Polyketide cyclase minibinder: what each mutation does at the interface

The target is a polyketide cyclase from Planctomycetia, possibly one domain of the full protein, and the binder is a 64-residue minibinder.

Target sequence: MKYTVSILIDLPRAEMVELFDNPDNLPCWQRGLQSMQLISGKAGQPGARSRLVFQMGKRRIEMIETITKRNLPAEFDGTYEAAGVFNVVHNRFIAVSASQTRWESDVEFRFSGLFMRFIGLVMKSAFPKQSLQYMQDFKAFAEQGVDVRSL

Starting binder sequence: QSLIKAVKLLFKLAKAVEKEEEEEDEEIKDEIKELFEKLVDEFEKLGMKKGVTFLLFFFRFSFI

Folding the sequences together gives this model.
């Protein structure tokens, strides 16, 4: 399953990308993020693999991030995986003006097995909404300093 | 039948999310959270670990 989502951020591209690329900012706009631990490779560079842990109510989920491309300020790509789910994300940052950046994200989900594919099909319309949610959380953080941990 | 209950909950959750996209109602947001928790509970009862992982992976960015 593939889709593209985008959002406009009222910041120059260099400033927006500096905030995006700073791992200390991740808990401010990625809801529930508890830890990010480098497993292998060099932090922030292609081939780097990190274990991410999210708290969601009384439950936790662990996933592995692999950075697959770093060409900032223009693009940044990664993959995210957990049992039965593989997610590919291609991020592009377009300076639409001196003060405004378009963040475009191409997203692919790959599910293993017929059951997981069935769940993905039933929930198909909800996937872009989830991607837009964290992009909107980043917009609020970048433009206004909103921290999702304080909400 | 626990599997049938889980499938019904999955369809209800999918419909509620589509509704929220169109209406942005706090009552719909509460319904989504309730349906999500019930569905995860049903998948856990059935031993469907990959299904639980999917739901958590999928909703990690949501209000939940």
């Amino acid at each position: 399953m593939k889709y593209t989502v985008s959002i406009l951020i009222d910041l120059p591209r260099a400033e927006m990308v500096e905030l995006f690329d700073n791992p200390d900012n991740l808990p401010c706009w990625q809801r529930g993020l508890q830890s990010m631990q480098l497993i292998s490779g060099k932090a922030g560079q292609p081939g780097a693999r990190s274990r991410l842990v999210f708290q969601m109510g009384k439950r936790r989920i662990e996933m592995i991030e692999t950075i697959t491309k770093r060409n900032l300020p223009a693009e940044f790509d990664g993959t995210y995986e957990a049992a039965g789910v593989f997610n590919v994300v291609h991020n592009r940052f377009i300076a639409v003006s001196a003060s405004q950046t378009r963040w475009e994200s191409d997203v692919e989900f790959r599910f293993s097995g017929l059951f997981m594919r069935f769940i993905g099909l039933v929930m198909k319309s909800a996937f872009p909404k989830q991607s837009l949610q964290y992009m909107q959380d980043f917009k609020a953080f970048a433009e206004q300093g909103v921290d999702v941990r304080s909400l | 039948q626990s599997l049938i209950k889980a499938v019904k909950l999955l369809f209800k959750l999918a419909k509620a999310v589509e509704k929220e996209e169109e209406e942005e109602d706090e009552e719909i947001k509460d319904e989504i959270k309730e349906l999500f928790e019930k569905l995860v509970d049903e998948f856990e009862k059935l031993g469907m670990k990959k299904g639980v992982t999917f739901l958590l992976f999928f909703f990690r960015f949501s209000f939940i």

Every structure described here is a computed model, and every gain, loss or neutral result is likewise a computational estimate, not a measurement.

1. The first variant is F58L, in the binder's third helix. In the starting design, F58 lies against target M123, A126, F127 and Q130, a mostly apolar patch with one polar residue at its edge. The mutation is expected to help, by a clear margin, and L58 enters the running best. The leucine still covers M123, A126 and F127 but no longer reaches Q130. Nearby, the backbone of binder F61 now hydrogen-bonds to Q130. A plausible reason is that a smaller apolar side chain suits this patch better than a bulky ring.

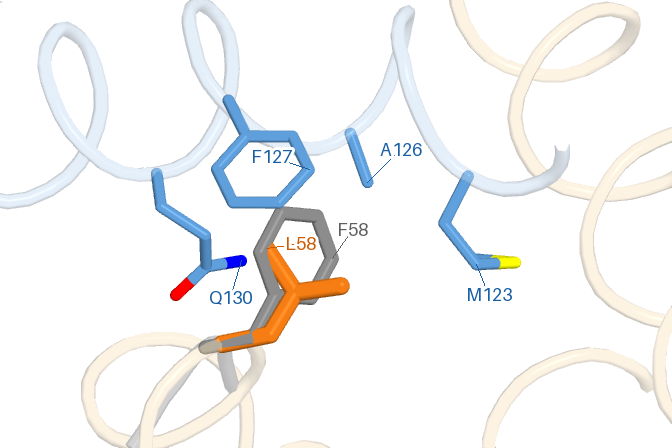
Close-up of F58L, with the old side chain in gray, the new one in orange and target residues M123, A126, F127 and Q130 in blue. Each close-up shows one of several predicted models, with close polar atoms joined by dashes; some don't hold up in repeat predictions, and the text doesn't count them.

2. This variant combines L13A/E20T/F43Y/F61V. Before the change, L13 touches target M123, E20 forms a salt bridge with K129, and F43 rests on F115 and I119. F61, in the loop after helix 3, contacts Q30, F54, Q133 and Y134, and its backbone hydrogen-bonds to Q130. The set ranks far lower than the running best, so none of it is kept. A13 retains only a trace of contact with M123, T20 has a hydrogen bond to K129 in place of the salt bridge, and Y43 keeps both its neighbors. V61 holds Q130, Q133 and Y134 but loses Q30 and F54. The loss of apolar bulk at 13 and 61 may contribute, but the four mutations cannot be separated.

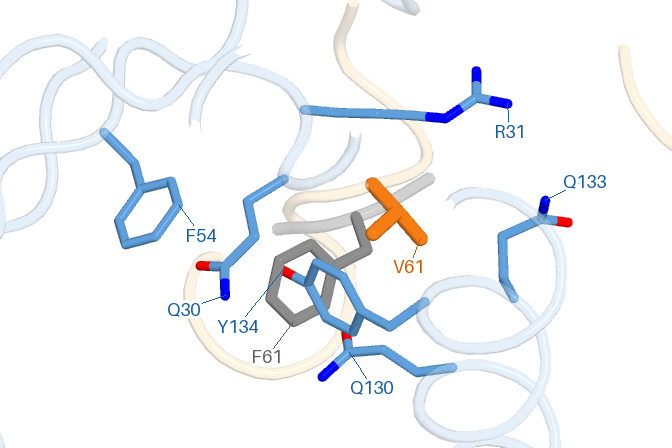
Close-up of F61V with target residues Q30, R31, F54, Q130, Q133 and Y134.

3. Next comes F54L, in helix 3. F54 sits among target V85, F111, M116, I119, G120 and F127, an almost entirely apolar pocket. Predicted affinity increases, and by a large step, so L54 joins L58 in the running best. The leucine keeps every one of those contacts except G120. Around it, the backbone of F57 gains a hydrogen bond to target Q130, while F61 and S62 lose theirs. The contact list does not show a gain to match the size of the effect; the likeliest reading is that leucine fills this pocket with less crowding than phenylalanine.

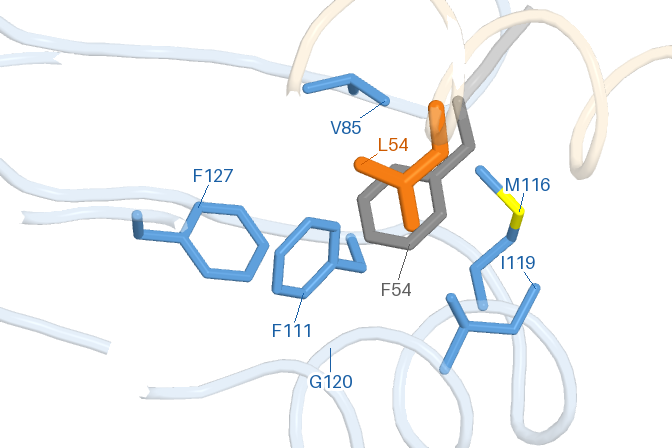
Close-up of F54L with target residues V85, F111, M116, I119, G120 and F127.

4. L56K places a charged residue in helix 3 where L56 has been lying against target M56, R59 and I61. Two of those neighbors are apolar and one is an arginine, so a positive charge arrives close to another. By the score, the variant is superior to the running best, and K56 is carried forward. The lysine keeps all three contacts and adds a side-chain hydrogen bond to the backbone of target R60. Its long carbon chain can probably cover the apolar neighbors while its polar end finds a partner, which leucine cannot do.

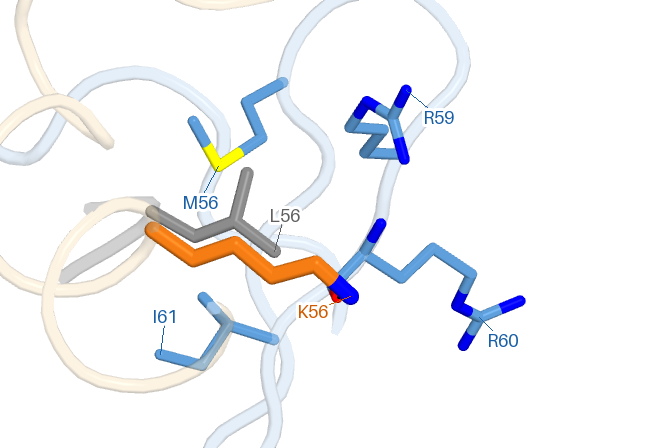
Close-up of L56K with target residues M56, R59, R60 and I61.

5. F57W enlarges an aromatic side chain in helix 3. F57 is surrounded by target I61, M63, Y80, V85, N87 and F109. Predicted affinity is essentially unchanged, and the running best keeps F57. W57 holds all six contacts and also reaches E81 and A82, with a backbone hydrogen bond to Q130. Meanwhile binder T53 loses its contacts with target A82 and A83. The wider reach of the larger ring may simply be offset by what its neighbor gives up.

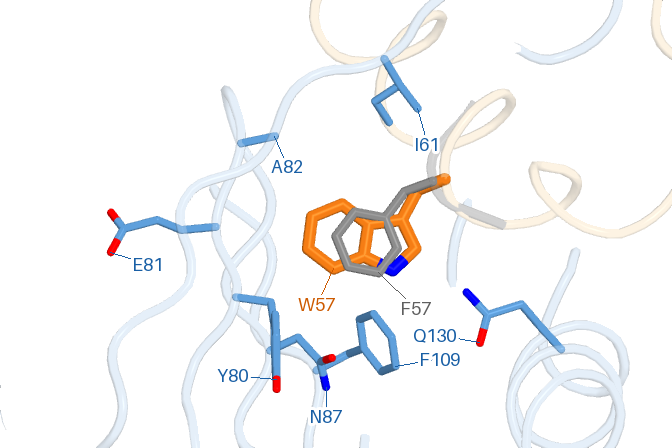
Close-up of F57W with target residues I61, Y80, E81, A82, N87, F109 and Q130.

6. K50E reverses a charge at the start of helix 3. K50 lies along target A83, G84 and M116, none of which carries a charge. The variant ranks level with the running best, and K50 stays. E50 keeps the same three neighbors and gains a hydrogen bond to target S112. With no charged target residue among these contacts, the sign of the charge probably matters little, and the extra hydrogen bond is not enough to shift the prediction.

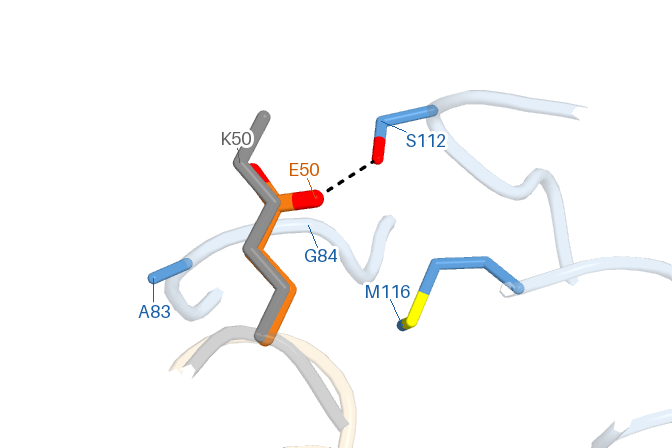
Close-up of K50E with target residues A83, G84, S112 and M116.

7. Four mutations arrive together in V7F/D41N/K50W/L54I. In the running best, V7 on helix 1 has no steady contact with the target, D41 on helix 2 forms a salt bridge with R59, K50 touches A83, G84 and M116, and L54 fills its pocket of V85, F111, M116, I119 and F127. The combination is expected to hurt badly, and all four are dropped. F7 does reach target F115 and F118, and W50 keeps its predecessor's contacts. N41, however, has a hydrogen bond to R59 where there was a salt bridge, and I54 loses F127. Either loss could matter, but nothing here assigns the blame.

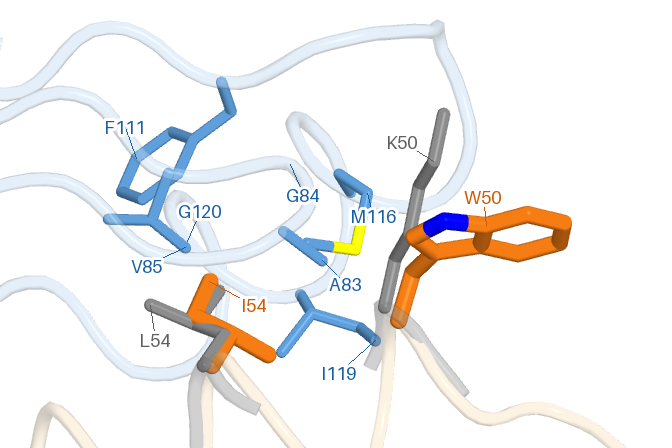
Close-up of L54I and K50W with target residues A83, G84, V85, F111, M116, I119 and G120.

8. L10K changes helix 1, where L10 nestles against target F118, I119, V122 and M123. All four are apolar. The variant is inferior by the score, and by a wide margin, so L10 remains. The model does not place K10 reliably, so its new contacts cannot be read. The chemistry still suggests a reason: burying a positive charge among apolar side chains, with no listed polar partner, is costly.

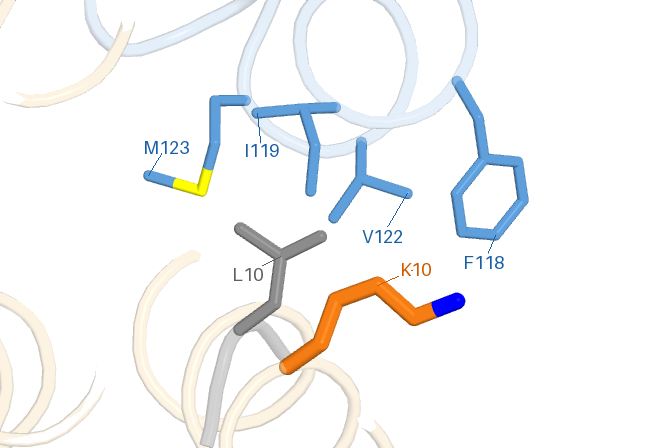
Close-up of L10K with target residues F118, I119, V122 and M123.

9. F36Y adds a hydroxyl group to an aromatic residue in helix 2. F36 touches target M56 and R59. There is no meaningful change in predicted affinity, and F36 stays. Y36 keeps R59 but loses M56, while binder R60 picks up contact with M56 and drops I61. The small rearrangements seem to balance, and the added hydroxyl gains no listed hydrogen bond that would favor it.

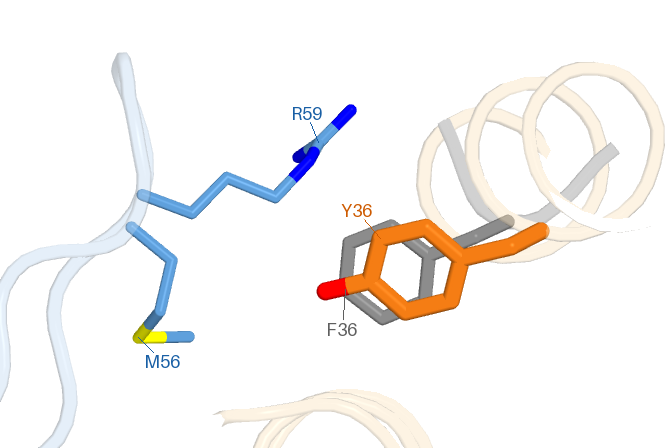
Close-up of F36Y with target residues M56 and R59.

10. L58N returns to the helix 3 position that changed in the first variant. In the running best, L58 rests on target A126 and F127. The mutation is expected to hurt, and strongly, so L58 is retained. N58 still touches both residues, and the backbone of binder R60 even gains a hydrogen bond to Q130. The number of neighbors therefore does not explain the drop. The probable cause is polarity: asparagine puts an amide against an apolar surface and gains no listed side-chain hydrogen bond in return.

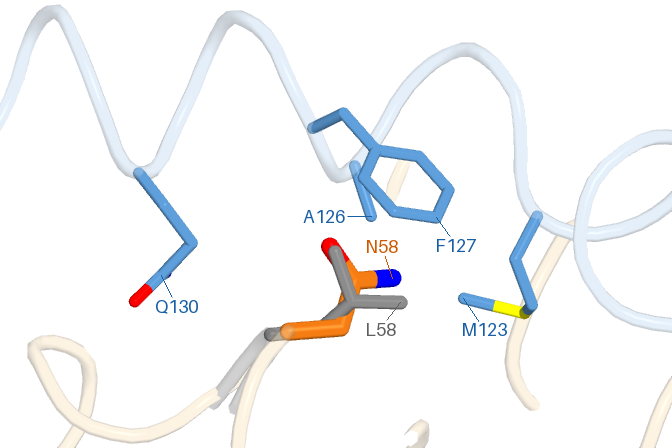
Close-up of L58N with target residues M123, A126, F127 and Q130.

11. F57L takes position 57 in the opposite direction from tryptophan, removing the ring altogether. F57 contacts target I61, M63, Y80, V85, N87 and F109. The outcome is neutral, and F57 stays in the running best. L57 keeps I61, M63 and V85 but loses Y80, N87 and F109, while its backbone gains a hydrogen bond to Q130. Since phenylalanine, tryptophan and leucine all score alike here, this site appears to accept apolar side chains of quite different size.

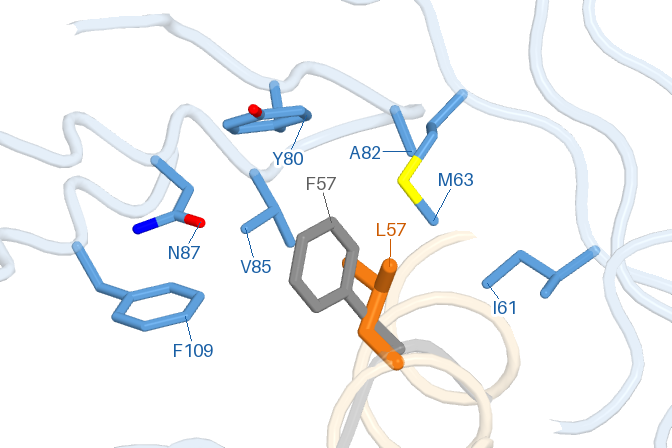
Close-up of F57L with target residues I61, M63, Y80, A82, V85, N87 and F109.

12. K50H tests another side chain at the start of helix 3, where K50 lies beside target A83, G84 and M116. The variant is neither superior nor inferior by the score, and K50 is kept. H50 touches exactly the same three residues. Together with the result for E50, this suggests that the position tolerates varied polar side chains as long as that light packing survives.

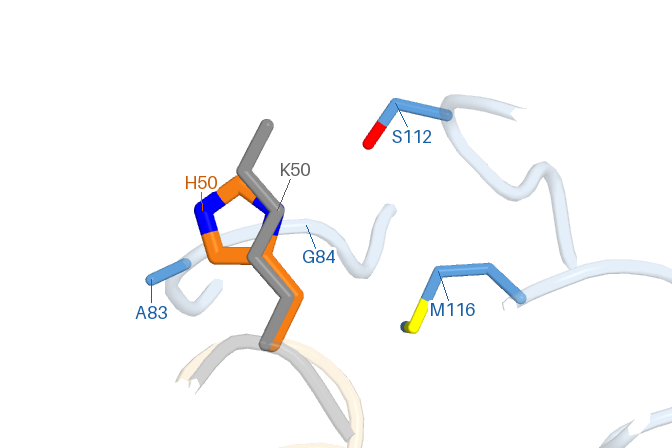
Close-up of K50H with target residues A83, G84, S112 and M116.

13. L3M lies near the beginning of helix 1, where L3 has no steady contact with the target. Predicted affinity holds steady, and L3 stays. M3 manages only a faint contact with target F115. Swapping one flexible apolar side chain for another at the rim of the interface probably changes too little to register.

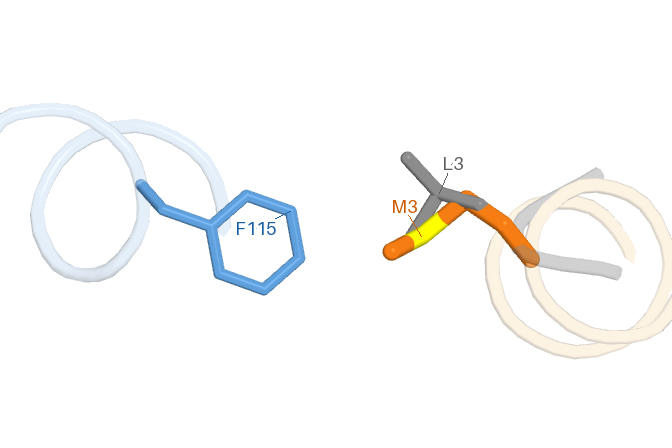
Close-up of L3M with target residue F115.

14. L10F keeps position 10 apolar but makes it larger and aromatic. L10 sits against target F118, I119, V122 and M123. The variant ranks far below the running best, so L10 stays again. F10 reaches the same four residues, and binder A14 gains M123, although F11 loses F118. The contacts alone do not account for so large a drop. One inference is that the bulkier ring is hard to accommodate where leucine already fits.

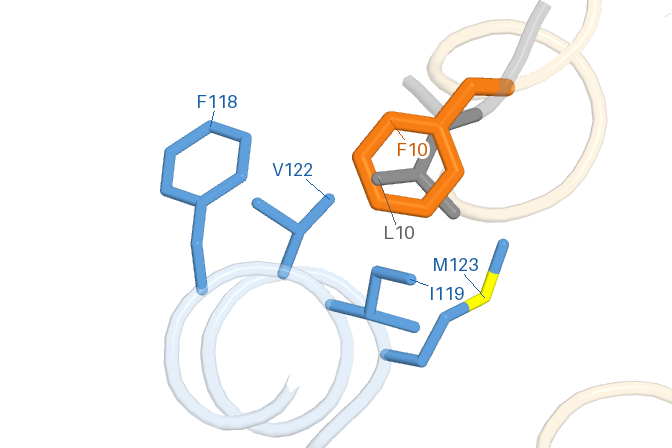
Close-up of L10F with target residues F118, I119, V122 and M123.

15. This variant joins E21I/K50E/F57W/F63Y. Beforehand, E21 on helix 1 only grazes target S125 and K129, K50 touches A83, G84 and M116, F57 occupies its largely apolar pocket, and F63 in the terminal loop rests on M56. Predicted affinity increases clearly, and all four mutations enter the running best. I21 now makes firm contact with S125 and K129, E50 hydrogen-bonds to S112, and W57 adds E81 and A82. Y63 leaves M56 for a slight touch on K129, while I64 takes up M56. K50E and F57W were each neutral alone, so the gain may come from I21, from Y63 or from the combination; no variant isolates it.

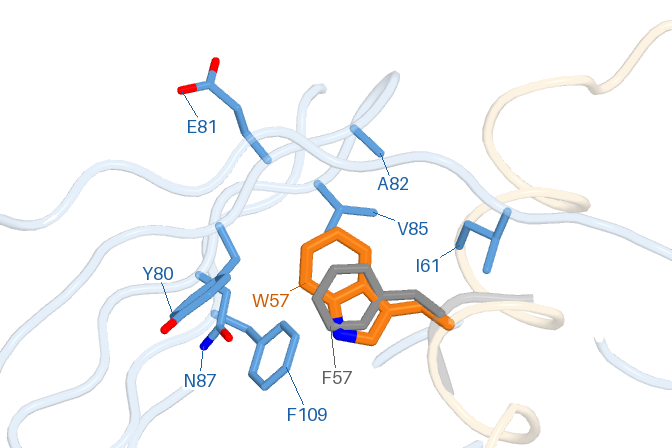
Close-up of F57W with target residues I61, Y80, E81, A82, V85, N87 and F109.

16. E37D shortens an acidic side chain in helix 2, where E37 forms a salt bridge with target R59. The variant is on a par with the running best, and E37 remains. D37 keeps the salt bridge, though binder E44 loses its own to the same arginine and K56 no longer touches it. The negative charge is preserved at 37, which may be why the shorter side chain is tolerated.

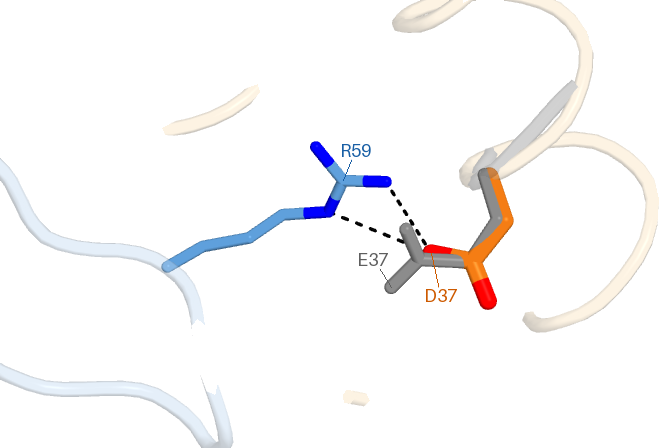
Close-up of E37D with target residue R59.

17. K56A trims the lysine in helix 3 down to a methyl group. K56 contacts target M56, R59, R60 and I61, and its side chain hydrogen-bonds to the backbone of R60. The mutation is expected to hurt, by a plain margin, and K56 stays. A56 touches only I61, and the hydrogen bond is gone. Binder F36 also loses R59, and E50 loses its hydrogen bond to S112. Alanine is probably too short to replace either the packing or the polar contact that lysine supplies.

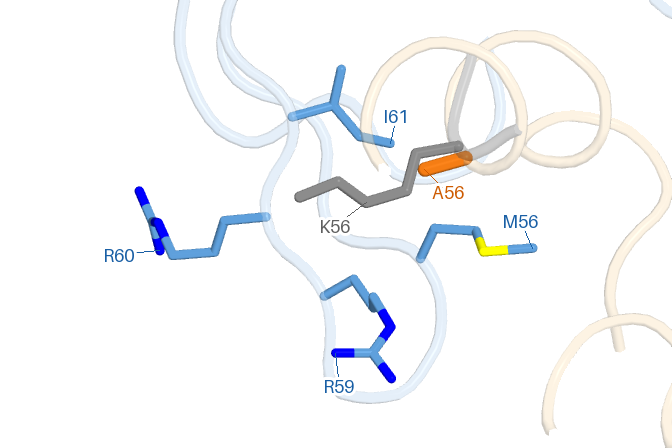
Close-up of K56A with target residues M56, R59, R60 and I61.

The overall best is the design reached with variant 15. It carries E21I, K50E, F54L, L56K, F57W, F58L and F63Y, and is predicted to be far better than the starting design.

Final binder sequence: QSLIKAVKLLFKLAKAVEKEIEEEDEEIKDEIKELFEKLVDEFEKLGMKEGVTLLKWLFRFSYI

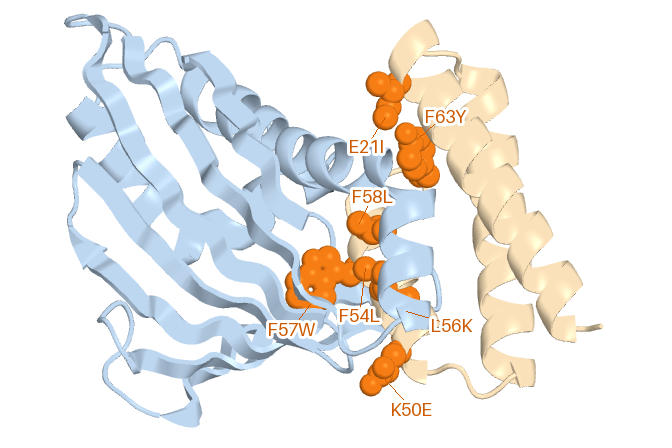
The whole final complex, with the target in pale blue, the binder in pale orange and the side chains that differ from the start as orange spheres.

What this target wants from a binder, as far as the predictions go, is a well-fitted apolar core with polar contacts around it. Binder positions 10, 54 and 58 carry much of that core, and leucine is favored at each. At 10, facing target F118, I119, V122 and M123, both a charge and a larger ring are strongly disfavored. At 58, against A126 and F127, leucine beats phenylalanine, and asparagine is much worse. At 54, leucine is far better than phenylalanine; isoleucine appears only in a losing combination, so its own effect is unknown.

Position 57 wants an apolar side chain but is relaxed about size, since phenylalanine, tryptophan and leucine rank alike when changed alone. Position 56 favors lysine, which is long enough to lie along M56 and I61 and polar enough to reach the backbone of R60. Leucine is weaker there, and alanine is weaker than lysine.

Target R59 is met by acidic residues at 37, 41 and 44. Aspartate serves as well as glutamate at 37, so keeping the negative charge is the safer choice, although its removal was tried only at 41 and only among other mutations. Position 50 accepts lysine, glutamate or histidine. Isoleucine at 21 and tyrosine at 63 belong to the best design, but their separate worth is unresolved.

The predictions advise against placing polar or charged groups in the apolar core without a partner, and against adding bulk where leucine already fits. They also show that a matching list of contacts does not guarantee an equal ranking.